# Shaping a nanobody against a DUF2004 protein

The target, a DUF2004 domain-containing protein from Bacteroidaceae: MKTQVTHLGMIDSENRQQSYGARIQLDGKEVYVDLNFYTLRPDASGWAEVYEDYITHLAEHRRTVETALRRDFEKGGIVRKYIDCHLKELPSSILEKMLAPAPPSLSPEERLLSLLSLKRIGLYPGDDAYAVWDYTPGWQYTDQLIVGNTDEAGKLEYVSWES

The starting nanobody: QVQLQESGGGLVQAGGSLRLSCAASGYIFNSAYMGWYRQAPGKEREFVAAILYDDSTEYADSVKGRFTISRDNAKNTVYLQMNSLKPEDTAVYYCAARLFGPPRSKYWGQGTQVTVSS

Computed backbone of the complex, before any changes:
């Protein structure tokens, strides 16, 4: 059955191979949102209501995720490991370009943390980690992502480094 | 199973052009990050260009204005048009993809050699 949803239009949730996506405005910036039915049971109901509720609260969910990324960094978690690895392993010429937009008064670690930019929100009805929030300092610098993973209510489940 | 196959490499004179192709199988194309990387002898693999799921593009500074990335979703193929080639562009060029589906994985092709003679 086809269902109309905000931003993405008519959705056929029974088409497992189709992905639906659109650019949206979030906090004045374009972000890509996509919806994926890889794991949803064919006869499942209620996914559209969950989707609409999540989409309605994107700005709130973004704050939750970004707060969690900073906390993870401060506790020496995977965000800290990601940042330390990039500062150690990238050539100094690349690091100079990557860090340039951030204030030079900050430590290199704080500069890179501030430059992690949200690029994509993926929604996966039927998965335990309902939504994934993809962050990068820029594709020209690294192919590695920091990912915030939330449940259907926007509660942070975990942070991952996707390489 | 996802597979990436590059083609279009070869020998070319400085100032010339080549078009690389990366044919993908085993996934729906519009649900992936796609990109090109290169590795010259004795150097680390470096980013060249990416085309994102919304058709926005990113380029390394060293290739901006000379290289253009594009895709044809009907053929599951990404292209890299390389113009005004320089000897420093000599490298093995690799296609890479990051899929959005389960598993969320990154895939690499085997590479295609580009050699630019003076």
């Amino acid at each position: 059955m086809k269902t109309q949803v905000t931003h993405l239009g008519m959705i056929d949730s029974e088409n497992r191979q189709q992905s639906y996506g659109a650019r949206i405005q979030l906090d004045g910036k374009e972000v890509y949102v996509d919806l994926n039915f890889y794991t949803l049971r064919p006869d499942a109901s209620g996914w559209a209501e969950v989707y609409e509720d999540y989409i309605t609260h994107l700005a709130e969910h973004r704050r939750t995720v970004e707060t969690a990324l900073r906390r993870d960094f401060e506790k020496g978690g995977i965000v800290r490991k990601y940042i330390d690895c990039h500062l150690k392993e990238l050539p100094s010429s690349i690091l100079e370009k990557m860090l340039a937009p951030a204030p030079p008064s900050l430590s290199p670690e704080e500069r890179l943390l501030s430059l992690l930019s949200l690029k994509r929100i993926g929604l996966y009805p039927g998965d335990d980690a309902y939504a994934v929030w993809d962050y990068t300092p820029g594709w020209q610098y690294t192919d590695q992502l920091i990912v915030g993973n939330t449940d259907e209510a926007g509660k942070l489940e975990y942070v991952s480094w996707e390489s | 199973q996802v597979q990436l196959q590059e083609s279009g490499g070869g020998l070319v004179q400085a100032g010339g052009s080549l078009r690389l192709s990366c044919a993908a199988s085993g996934y729906i194309f519009n649900s992936a990050y796609m990109g090109w990387y290169r590795q010259a002898p004795g150097k680390e693999r470096e980013f060249v260009a990416a085309i994102l799921y919304d058709d926005s593009t990113e380029y390394a500074d060293s290739v901006k204005g000379r290289f253009t990335i594009s895709r044809d979703n009907a053929k599951n193929t990404v292209y890299l048009q390389m113009n005004s080639l320089k000897p420093e562009d000599t490298a093995v060029y690799y296609c890479a993809a990051r899929l959005f589906g389960p598993p969320r994985s990154k895939y690499w092709g085997q590479g295609t050699q580009v050699t630019v003679s003076s």

The site spans several target strands and neighbouring loops, offering aromatic rings (Tyr32, Tyr124, Trp139), positive charges (Arg23, Lys119, Arg120) and negative ones (Asp127, Asp134, Glu162). Every structure and outcome here is computed, not measured. All mutations are in the binder, and numbering runs sequentially along each chain, without an antibody scheme.

## CDR2 and the Trp139 loop

What happens when we change glutamate 58 to tyrosine? The variant is more likely to bind, by the model, and is carried forward. The starting nanobody has no reliable placement, whereas Tyr58 now rests against target Trp139 and Gln140, perhaps providing a foothold.

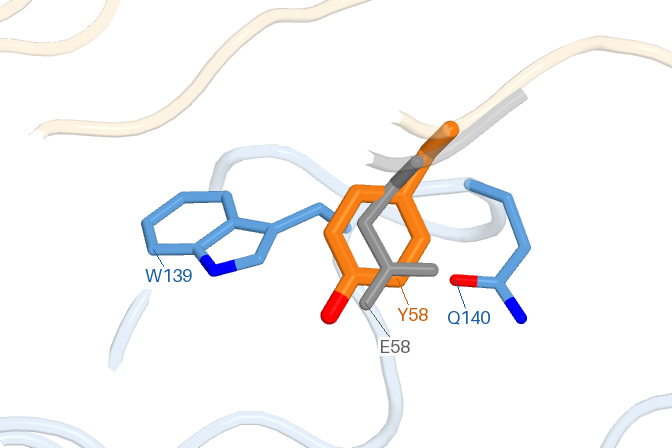
Glutamate 58 to tyrosine beside target Trp139 and Gln140, with the old side chain gray, the new one orange and target residues blue. Only one of the repeated predictions is pictured each time, with dashes for its possible hydrogen bonds; the discussion ignores those that don't recur across predictions.

## CDR3 around Tyr124

And proline 102 to lysine? This is expected to enhance affinity, and we keep it. Like proline, lysine lies against target Tyr124, but its long, positive side chain also forms a salt bridge with Asp127 and a hydrogen bond to the Ala129 backbone. These apparently outweigh two contacts lost by binder Phe100.

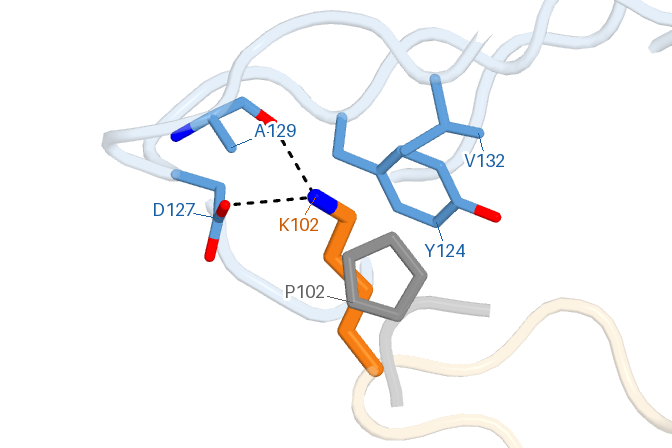
Proline 102 to lysine, with target Tyr124, Asp127 and Ala129.

What about lysine 102 to asparagine with arginine 104 to valine? By the model, binding becomes far less likely than for the best design so far. The old residues paired with target Asp127 and Asp134; with both charges gone, the nanobody has no dependable placement.

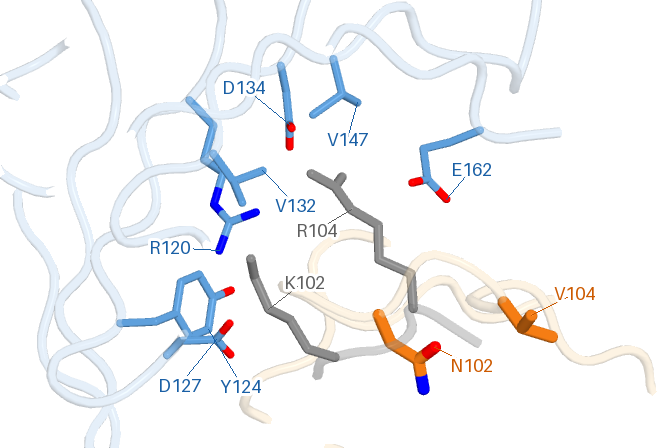
Lysine 102 to asparagine and arginine 104 to valine, near target Asp127 and Asp134.

How do tyrosine 27 to phenylalanine and phenylalanine 100 to serine fare? They are expected to reduce affinity. Binder Ser100 makes backbone hydrogen bonds to target Arg120 and Tyr124, but the ring's packing against Asp34 and Arg120 disappears, plausibly the greater cost. Position 27 loses only a glancing contact with target Gln17.

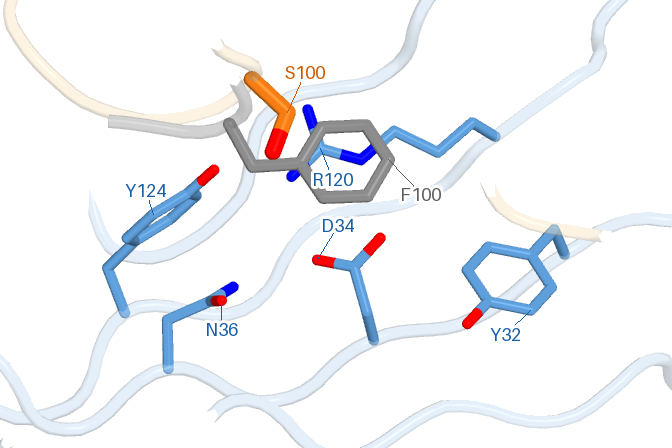
Phenylalanine 100 to serine, with target Asp34, Arg120 and Tyr124.

## CDR1 and CDR2 along the strands

Suppose we change leucine 52 to isoleucine and tyrosine 53 to phenylalanine? Binding is more likely, by the model, and both mutations stay. Position 52 leaves target Trp139, while the ring at 53, now without its hydroxyl, keeps target Tyr32 but loses Arg120. These contacts do not explain the gain.

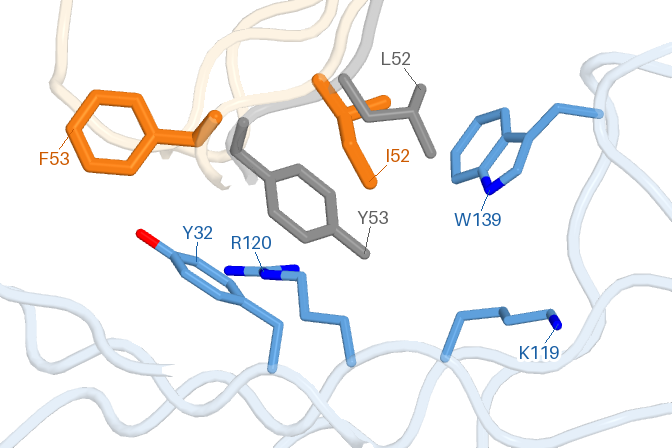
Leucine 52 to isoleucine and tyrosine 53 to phenylalanine, near target Tyr32 and Trp139.

What does serine 56 to glutamate do? Expected affinity is about unchanged, so serine remains. Glutamate reaches target Lys119 where serine had no stable partner, and binder residues 52 and 53 gain backbone hydrogen bonds to target Arg23. A salt bridge may only repay the cost of taking its charges away from water.

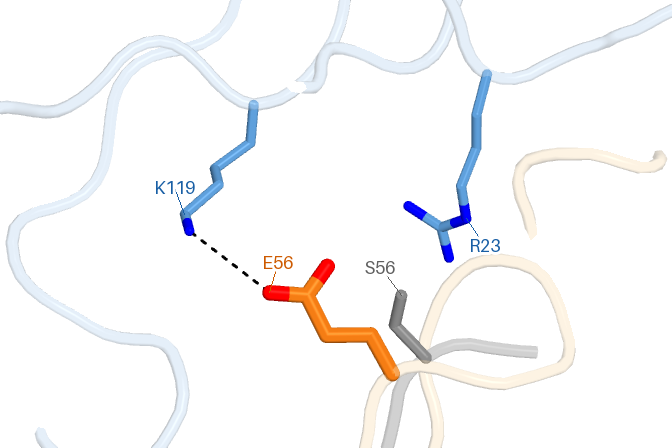
Serine 56 to glutamate, with target Arg23 and Lys119.

Where do asparagine 30 to glycine and tyrosine 58 to glutamate take us? The variant is far less likely to bind, by the model. Glu58 still lies against target Trp139, and position 30 loses just a faint touch on target Tyr32. The contacts leave so large a drop unexplained, and neither mutation can be singled out.

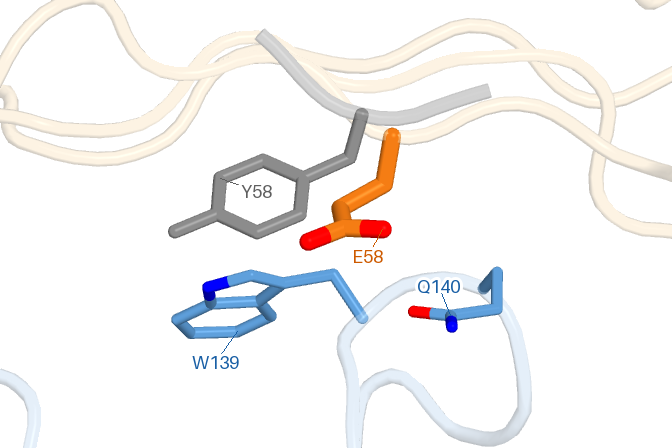
Tyrosine 58 to glutamate, beside target Trp139 and Gln140.

What of serine 31 to aspartate with tyrosine 58 to serine? A large reduction in affinity is expected. Asp31 settles against target Ser19, which serine only brushed, but little Ser58 scarcely reaches target Trp139, and binder Asp61 leaves target Lys97. Lost packing may be responsible.

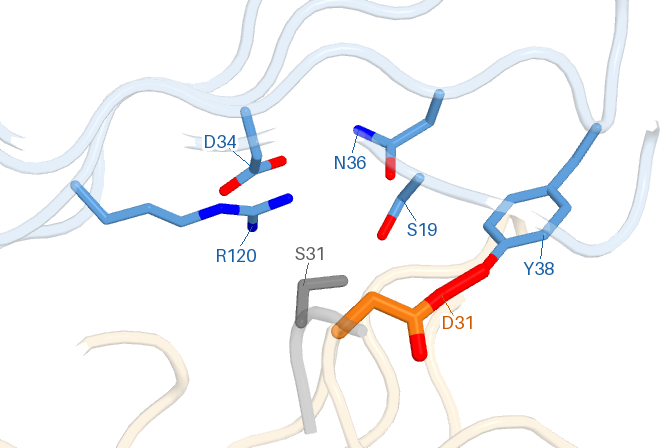
Serine 31 to aspartate, near target Ser19, Asp34 and Tyr38.

And if tyrosine 33 to phenylalanine accompanies serine 56 to glutamate? The pair is expected to enhance affinity and joins the best design so far. Either ring at 33 rests on target Trp139, while binder Glu56 and Asp55 now both form salt bridges with target Arg23. Since Glu56 alone made little difference, removing the hydroxyl at 33 seems to matter, by itself or in combination.

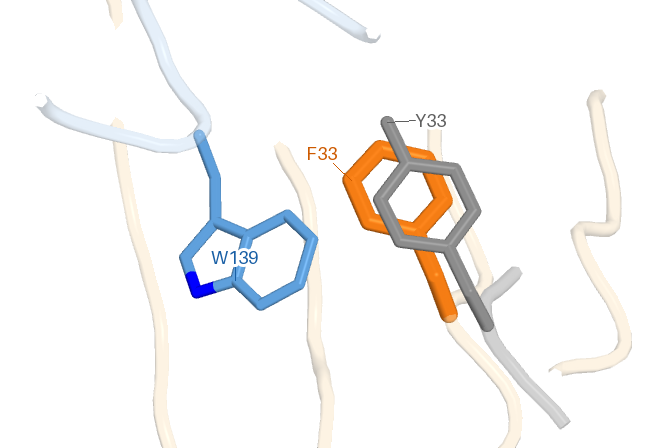
Tyrosine 33 to phenylalanine, beside target Trp139.

## The loops around Tyr38 and Arg120

What follows from aspartate 55 to asparagine and glycine 101 to proline? The model makes binding far less likely. Neutral Asn55 holds target Arg23 by a hydrogen bond instead of a salt bridge. Pro101 presses on target Tyr38, which glycine grazed, yet binder Phe53 loses target Lys119 and Trp139. Lost charge or a stiffer loop could each contribute.

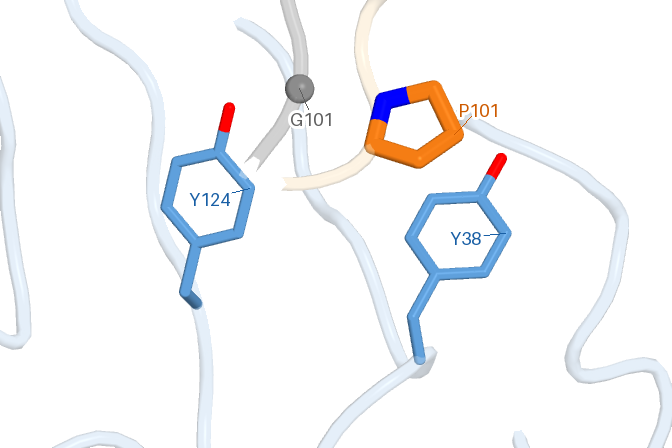
Glycine 101 to proline, with target Tyr38 and Tyr124.

How about asparagine 30 to leucine and glycine 101 to valine? These are expected to reduce affinity. Leucine cannot make asparagine's hydrogen bond to the target Ser19 backbone, and valine brushes several residues without packing firmly. Despite new hydrogen bonds elsewhere, binder Phe100 loses its backbone bond to target Tyr124, suggesting a shifted loop.

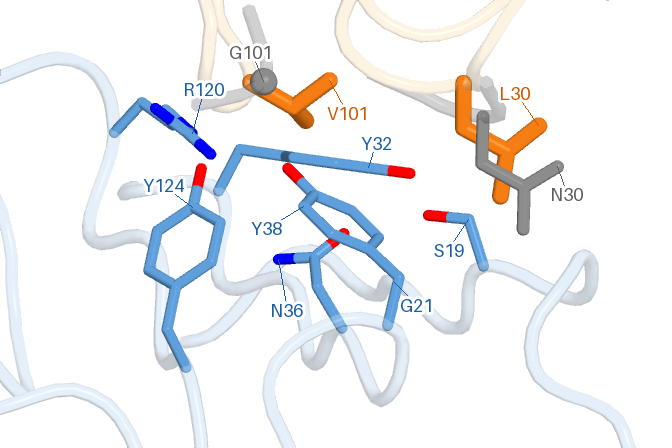
Asparagine 30 to leucine and glycine 101 to valine, near target Ser19, Tyr38 and Tyr124.

What would you expect from tyrosine 58 to glutamate with lysine 102 to proline? This variant is less likely to bind, by the model. Position 58 leaves target Trp139 and barely reaches Gln140. Proline retains target Tyr38 and Tyr124 but gives up Asp127 and Ala129, consistent with lysine's earlier benefit.

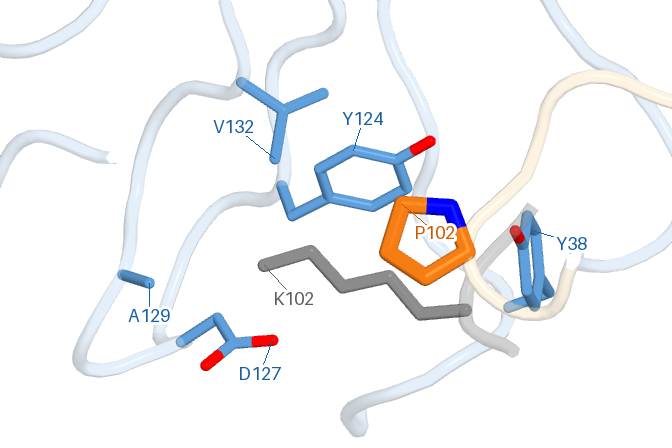
Lysine 102 to proline, with target Tyr124, Asp127 and Ala129.

Now take serine 31 to alanine, lysine 102 to threonine and arginine 104 to glutamine: what happens? Expected affinity falls sharply. Ala31 loses target Tyr32, and the neutral replacements in CDR3 forfeit salt bridges to target Asp127, Asp134 and Glu162. Polarity alone appears a poor substitute for charge here.

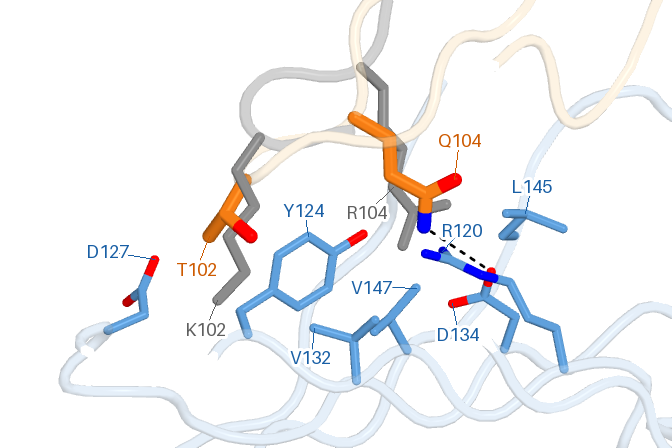
Lysine 102 to threonine and arginine 104 to glutamine, near target Asp127 and Asp134.

## The surface around Trp139

What does phenylalanine 53 to proline bring? Binding is far less likely, by the model. Proline keeps the backbone bond to target Arg23 and contact with Tyr32, but loses Lys119, Arg120 and Trp139. Its compact ring probably cannot span that surface.

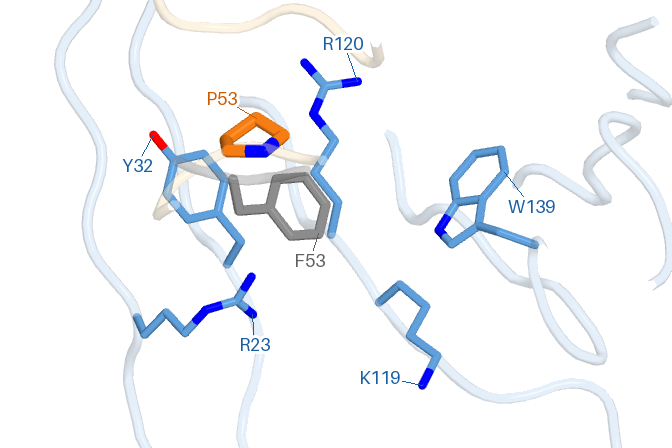
Phenylalanine 53 to proline, among target Tyr32, Lys119, Arg120 and Trp139.

And tyrosine 58 to phenylalanine with phenylalanine 100 to leucine? Together they are expected to reduce affinity. Phe58 keeps target Trp139 and adds Gln140, whereas Leu100 loses target Leu145 and the backbone bond to Tyr124. That suggests position 100 is the cause, without isolating it.

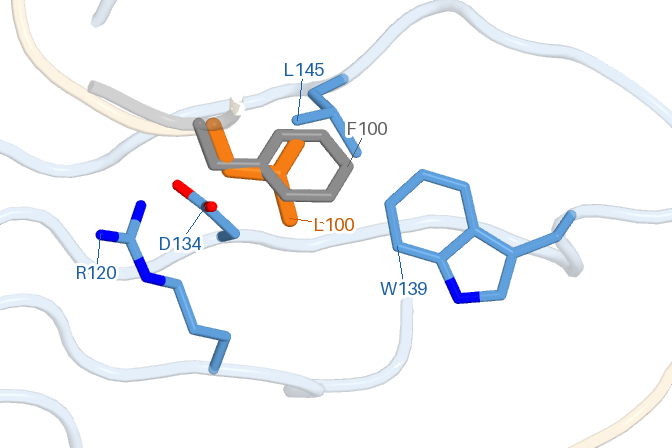
Phenylalanine 100 to leucine, with target Arg120, Trp139 and Leu145.

What comes of phenylalanine 29 to proline, alanine 32 to histidine and tyrosine 58 to glutamate? The variant is more likely to bind, by the model, and all three are kept. Position 29 trades packing on target Tyr38 for a light touch on Ser19, and binder position 32 still has no stable partner. Position 58 moves from target Trp139 to a hydrogen bond with Gln140, while binder Glu56 gains target Lys119 and Trp139. Glu58 also appeared in poorer variants, so its value probably depends on the other mutations.

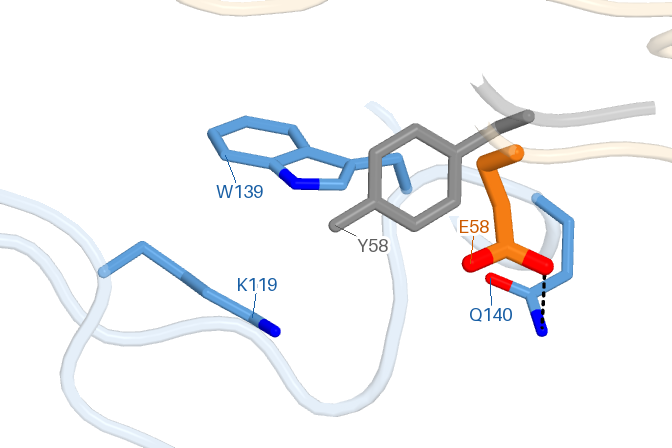
Tyrosine 58 to glutamate, with target Lys119, Trp139 and Gln140.

## The whole interface

That variant is the best overall, predicted to be far more likely to bind than the start, with a confidently modelled interface.

Its sequence: QVQLQESGGGLVQAGGSLRLSCAASGYIPNSHFMGWYRQAPGKEREFVAAIIFDDETEYADSVKGRFTISRDNAKNTVYLQMNSLKPEDTAVYYCAARLFGKPRSKYWGQGTQVTVSS

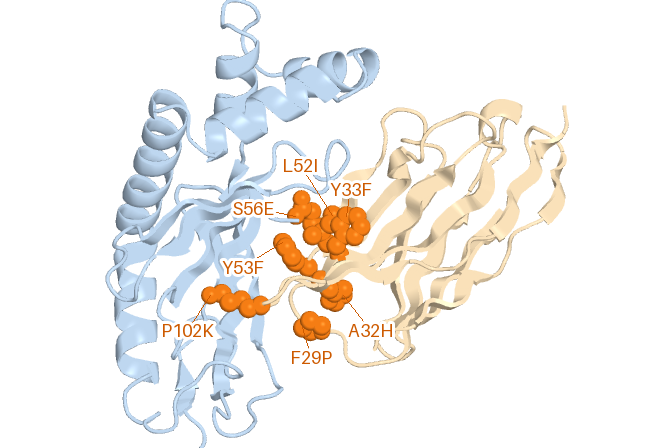
The final complex, with the target pale blue, the binder pale orange and side chains that differ from the start as orange spheres.

So what does this target want? The predictions favor positive side chains at binder positions 102 and 104, facing target Asp127, Asp134 and Glu162, and acidic ones at 55 and 56, facing target Arg23 and Lys119. They favor phenylalanines at 33, 53 and 100, gathered around target Trp139, supported by small polar residues at 30 and 31 and glycine at 101. Position 58 takes tyrosine or glutamate according to context. Although many mutations were only tried together, the predictions argue against neutralizing the CDR3 charges, shrinking the rings at 53 or 100, or adding bulk at 101.